# Mutational analysis of a minibinder against a Stenotrophomonas M48 peptidase

The target was a peptidase M48 domain-containing protein from Stenotrophomonas, possibly represented here by a single domain.

Target sequence: MSMTTDQAGAFVTAALSKISELFYAGATPTAFDMPMVGKVITEEGEQPNGNLTPIDEEMGLVVSKGLLALHDDLTIKFALGHELGHGTSLHILSQVGLEGISGQATEVIADLSAAYILVQLGSTWDAVIGSISTWRDTDIFDAHASGHHPPGDERVAHVRALQGLIGKKVAFKDAAYQICNPLPRS

Starting minibinder, 66 residues: NNPYGIGPKMTIFILKHMIKKSTDPELIKAAKDLIQIVKRKEGTDDEIFHSLLDIYKRFEALMAAQ

This is the structural model for those sequences.
């Protein structure tokens, strides 16, 4: 089910409240040292796309109409959560102490953040993982990480690992460290 | 986009924003130096991202102390 710009904004506002709780101890979430707000701006374009952008001294999202027109709202929400995850990645990396990581780790952290946020908002792990499989050939997977597997298979494996660690009550930042630590270094 | 999701324009924007908000001379110098590296297209994407992350870590620590 597609989303309107207002529905995307409402979701992003709810996701930012959860990000505040989970990653910022209740403080205002920031992206690149700017407060993140639930503002969503829709641009023309049939190809699904989105990115964080400064809006009036704060960070918001610019998304294409093609992204919001996708038939499954959980798939849309995962893409939005992934972009918000890019906003939190510097913060998370500052906490976990990974050395010499590659761009793959930032993409993985963005996916892990998106999945965790969606589950914390009431989605099941299985539903979230189903939504990831739809993103096999998407712009939100910025690193050309693997010539051996479809990007969706690797993304699913990482989120399955997160599910297992969260189920064992491992804190998100420690789970992210364990999943990202074996990744190739640059 | 680069492999870290933060391109050169956004990197410069972030660094300028930290310079604007910081009073720490060492952070300001490091951020200004990195801006010049990015503008001159020097360094790899990896080197630029890790330098940005180091500056960001210092910035967060300084802001938490205020």
């Amino acid at each position: 089910m597609s989303m309107t710009t207002d529905q995307a904004g409402a979701f992003v506002t709810a996701a930012l409240s959860k990000i505040s709780e989970l990653f910022y101890a209740g403080a205002t979430p920031t992206a690149f040292d700017m407060p993140m707000v639930g503002k969503v701006i829709t641009e023309e374009g049939e190809q699904p796309n989105g990115n964080l952008t400064p809006i009036d001294e704060e960070m918001g999202l610019v998304v294409s109409k093609g992204l919001l027109a996708l038939h499954d709202d959980l798939t849309i929400k995962f893409a939005l959560g992934h972009e918000l995850g890019h906003g939190t990645s510097l913060h998370i990396l500052s906490q976990v102490g990974l050395e010499g990581i590659s761009g793959q780790a930032t993409e993985v952290i963005a996916d892990l953040s998106a999945a965790y946020i969606l589950v914390q908002l009431g989605s099941t792990w299985d539903a979230v993982i189903g939504s990831i499989s739809t993103w096999r050939d998407t712009d939100i997977f910025d690193a050309h990480a693997s010539g051996h597997h479809p990007p969706g298979d690797e993304r699913v494996a990482h989120v399955r690992a997160l599910q297992g660690l969260i189920g064992k009550k491992v804190a998100f930042k420690d789970a992210a460290y364990q999943i990202c630590n074996p990744l190739p270094r640059s | 986009n680069n492999p870290y999701g933060i391109g050169p324009k956004m990197t410069i924007f972030i660094l300028k924003h930290m310079i604007k908000k910081s009073t720490d001379p060492e952070l300001i110098k490091a951020a200004k130096d990195l801006i010049q590296i990015v503008k001159r297209k020097e360094g790899t994407d990896d080197e630029i991202f890790h330098s940005l992350l180091d500056i960001y870590k210092r910035f967060e620590a300084l802001m938490a102390a205020q």

The site on the target comprised a helix bearing H86, L90, H91, L93 and S94, the following stretch from G100 to E107, and a patch formed by D33 to P35 and the strands around P54. The binder faced it with its N-terminal loop and helices 1 and 3.

Each candidate was derived from and compared with the running best, initially the starting design. All structures and outcomes were computational predictions, not laboratory measurements.

## 1. L52P

Binder L52, in helix 3, only grazed target L90. Proline here was predicted to be strongly deleterious, and no reliable binding mode emerged. Lacking a backbone amide hydrogen, proline probably disrupted the helix.

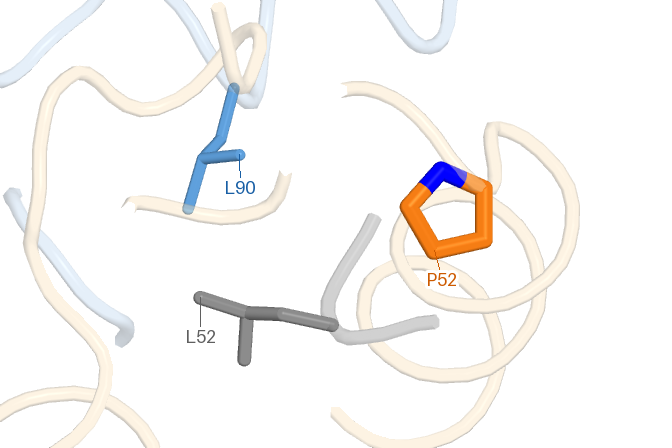
L52P, overlaid on the earlier pose beside target L90, with the old side chain gray, the new one orange and target residues blue. Only one of the repeated predictions is pictured each time, with dashes for its possible hydrogen bonds; only those that persist from model to model count as bonds in the text.

## 2. H17I and F49N

Binder H17, in helix 1, lay against target D33 and M34 and hydrogen-bonded to the D33 backbone, while F49, in helix 3, contacted target L90, L93 and T106. The pair of mutations was predicted to be deleterious. The binder could not be placed reliably, and losing either the hydrogen bond or the aromatic packing might have been responsible.

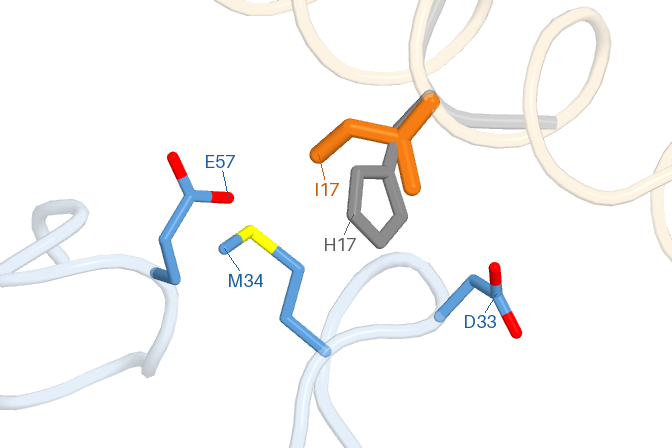
H17I, overlaid on the earlier pose, with target D33, M34 and E57.

## 3. F13R and E60Y

Binder F13, in helix 1, rested on target M34 and P54, and E60, in helix 3, hydrogen-bonded to target H91 and S94. The prediction was deleterious, with the pose left uncertain. A charge on a nonpolar patch and a bulky ring at a polar contact were both plausible causes.

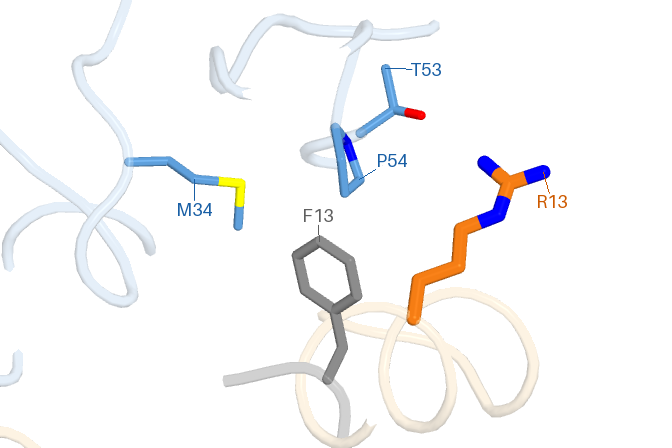
F13R with target M34, T53 and P54.

## 4. H17M and Y56M

Methionine replaced binder H17, which contacted target D33 and M34, and Y56, which met target L90 from helix 3. This combination was predicted to be deleterious and gave no dependable pose. Flexible chains may have substituted poorly for flat rings, although the two effects could not be separated.

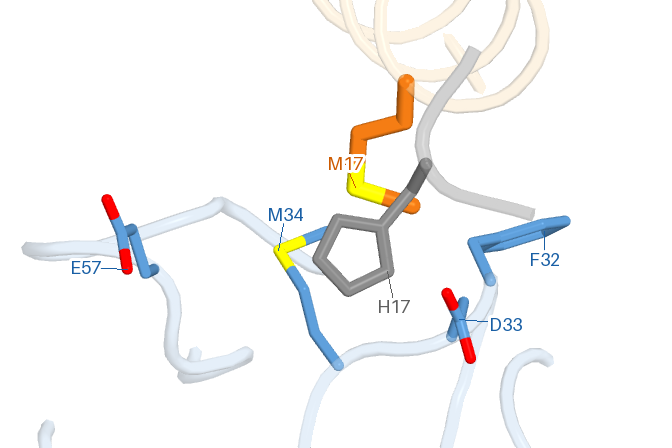
H17M with target F32, D33, M34 and E57.

## 5. Y4H

Binder Y4, in the N-terminal loop, hydrogen-bonded to the backbone of target I101 and G103 and lay against S102, G103 and T106. Histidine was predicted to be strongly beneficial, and this candidate became the running best.

H4 itself only brushed target E107, but the binder's G5 backbone gained a hydrogen bond to that residue. Binder F49 and L52 also settled against target G103 and L90, respectively. The smaller ring may have allowed the loop and helix 3 to seat better.

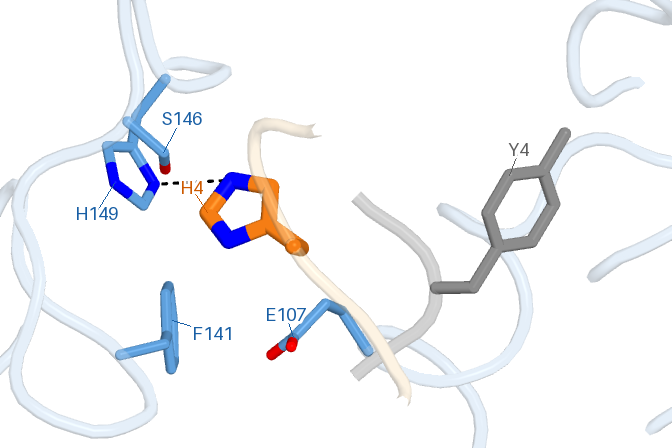
Y4H, with the old binder overlaid on the new pose, near target E107, F141, S146 and H149.

## 6. K9M and E60R

Binder K9, in helix 1, lightly touched target T53 and P54, while E60 hydrogen-bonded to target H91 and S94. Together, the mutations were predicted to be strongly deleterious. M9 made no stable contact, and R60 formed a salt bridge with target D33 instead of the earlier bonds. The charge reversal was a likely cause, though it was not tested alone.

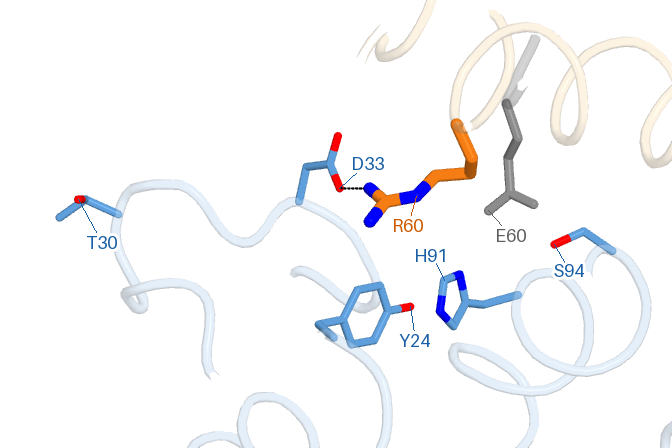
E60R with target D33, H91 and S94.

## 7. N1Q

The binder's first residue had no persistent contact with the target. Lengthening it to glutamine was predicted to be neutral, and the mutation was not kept. Q1 hydrogen-bonded to the backbone of target G50, but a bond from a presumably mobile terminus seemed to add little.

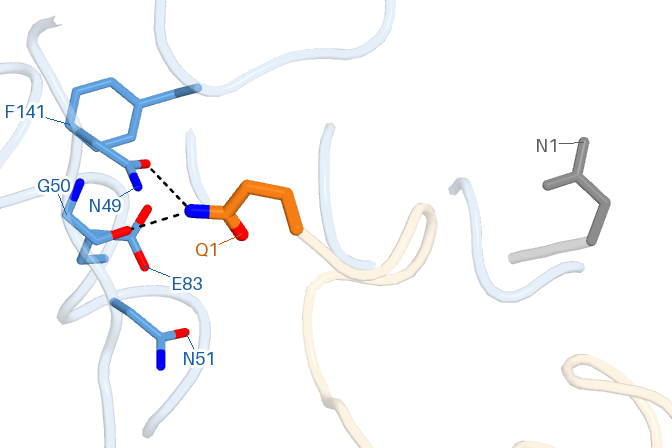
N1Q, with the old binder overlaid on the new pose, near target N49, G50 and N51.

## 8. Y56M

In the running best, binder Y56 contacted target F32, L90 and S94. Methionine alone was predicted to be strongly deleterious. M56 retained target F32 and L90 but not S94, and binder H17 lost its hold on target D33. Tyrosine's broad, polar-tipped ring probably spanned this mixed surface better.

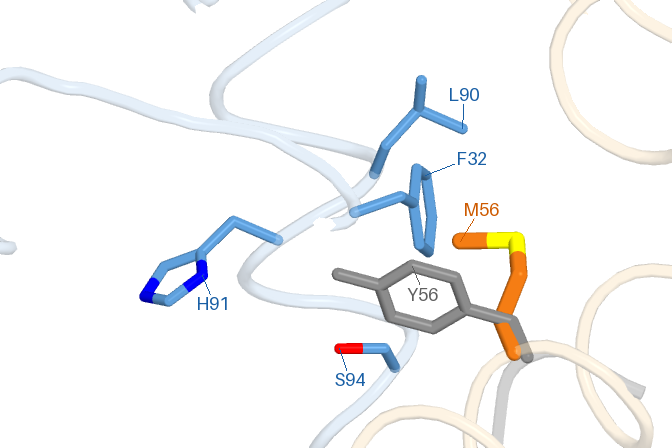
Y56M with target F32, L90, H91 and S94.

## 9. F13N and M63F

Binder F13 now nestled among target P35, P54, E57, E58 and M59, whereas M63, in helix 3, scarcely reached target A31. The predicted effect was strongly deleterious. The pose shifted, with N13 touching target P54 and hydrogen-bonding to T53, and F63 finding no lasting partner. Loss of the ring at position 13 could explain this, but M63F may have contributed.

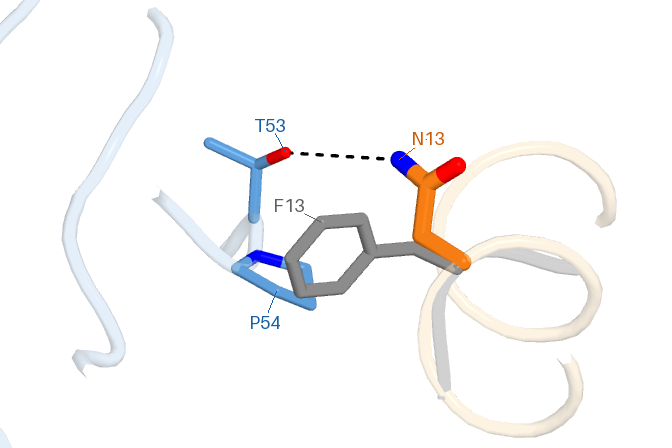
F13N, with the old binder overlaid on the new pose, near target T53 and P54.

## 10. F13L

Leucine replaced the binder's aromatic ring in the same patch around target P54. The mutation was predicted to be deleterious. L13 kept only the P54 contact and the binder moved, suggesting that hydrophobicity without the ring's size and shape was insufficient.

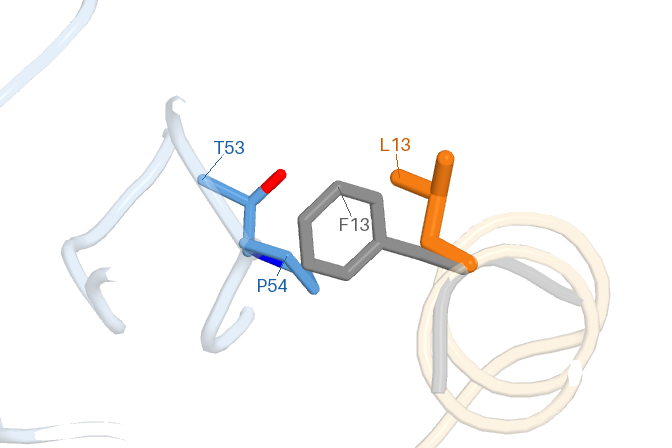
F13L, with the old binder overlaid on the new pose, near target T53 and P54.

## 11. F49I

Binder F49 lay across target L93, S102, G103 and T106. Isoleucine was predicted to be deleterious and, of these partners, retained only G103. The shorter, branched side chain apparently could not bridge the target's two helices.

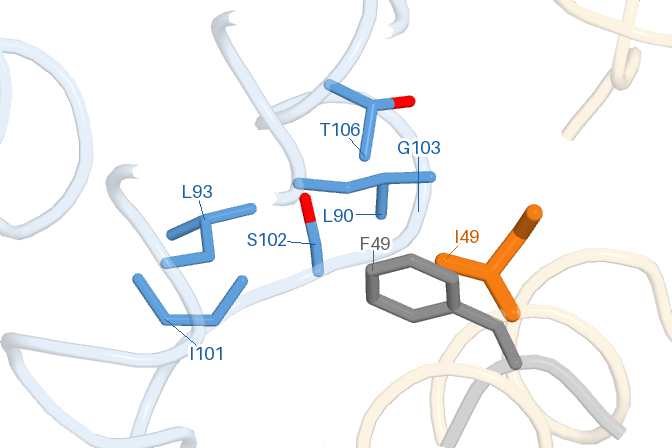
F49I with target L90, L93, I101, S102, G103 and T106.

## 12. H17F and L53F

Binder H17 contacted target D33, M34 and P35 and bonded to the D33 backbone, while L53, in helix 3, met target L90, L93 and S94. Phenylalanine at both positions was predicted to be strongly deleterious. F17 lost the hydrogen bond and target P35, and F53 kept only target L90. Lost polarity, crowding against the target helix, or both may have mattered.

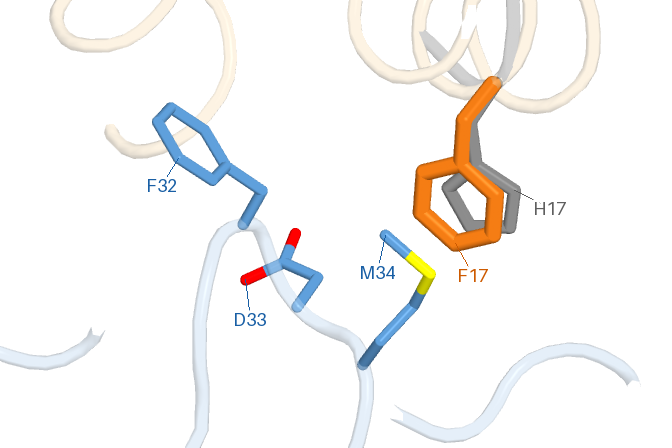
H17F, with the old binder overlaid on the new pose, near target F32, D33 and M34.

## 13. F13I

Isoleucine took the place of binder F13 against target P35, P54 and E57 to M59. The prediction was deleterious. As with leucine, the pose shifted and the side chain reached only target P54, consistent with a need for a broad ring.

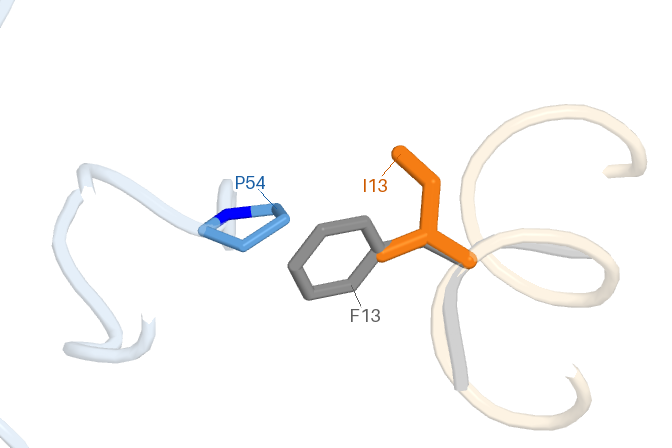
F13I, with the old binder overlaid on the new pose, beside target P54.

## 14. I6F and H50N

Binder I6, in the loop, touched target L90. H50, in helix 3, hydrogen-bonded to target S186 and the backbone of G100 and I101. The pair was predicted to be strongly beneficial, and both mutations joined Y4H in the running best.

F6 stayed on target L90, while N50 fitted against target G100 and I101 and kept the bonds to I101 and S186. The backbones of binder P3 and H4 gained hydrogen bonds to target T106 and H86, respectively, as G5 lost its bond to target E107. A larger loop anchor or a more compact polar residue may have improved the fit, but neither was tested alone.

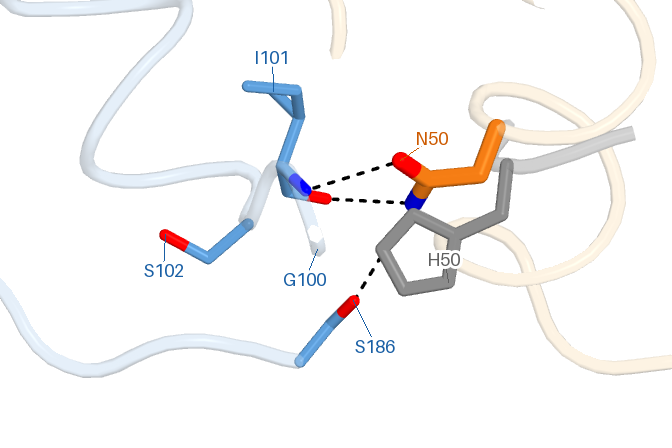
H50N with target G100, I101, S102 and S186.

## 15. F13I and E60H

Binder F13 still occupied the patch around target P54, and E60 still bonded to target H91 and S94. These mutations were predicted to be strongly deleterious. I13 touched only target P54, and H60 had no stable partner. F13I had been unfavorable alone in an earlier background, and losing the glutamate's bonds probably compounded its effect.

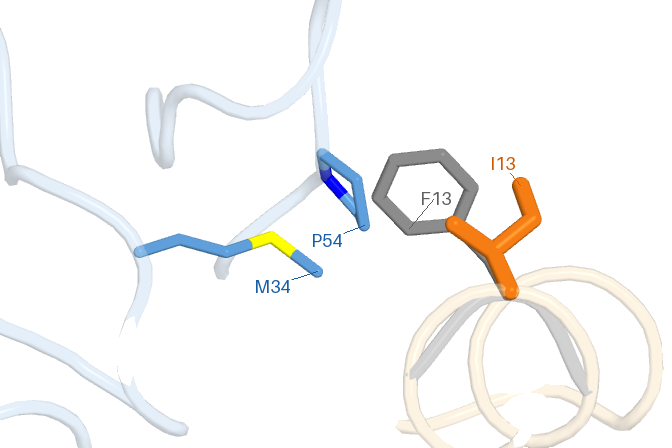
F13I, with the old binder overlaid on the new pose, near target M34 and P54.

## The resulting design and the target's preferences

Candidate 14, carrying Y4H, I6F and H50N, was the best overall. It was predicted to be far better than the start, with a confidently modelled interface.

Final sequence: NNPHGFGPKMTIFILKHMIKKSTDPELIKAAKDLIQIVKRKEGTDDEIFNSLLDIYKRFEALMAAQ

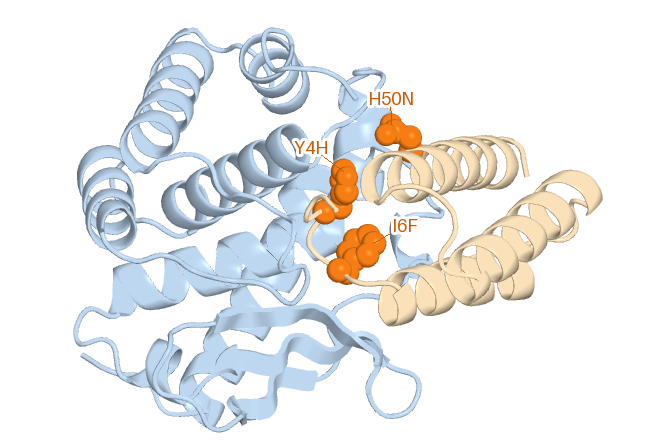
The final complex, with the target pale blue, the binder pale orange and side chains differing from the start as orange spheres.

The predictions favored a binder that covered target L90 and its surroundings with F6, I14, F49, L52, L53 and Y56, and engaged the patch around target P54 with M10 and F13. Single mutations supported aromatic rings at binder positions 13, 49 and 56. Around this core, the preferred design had histidine at position 4 and the combination of F6 with N50, the latter bonding to the target's loop backbone. Keeping binder H17 near target M34, and E60 on target H91 and S94, also appeared favorable, although the evidence came only from paired mutations.

The predictions argued against proline within helix 3, aliphatic replacements for the aromatic anchors and, less certainly, extra bulk at position 53 or a positive charge at position 60.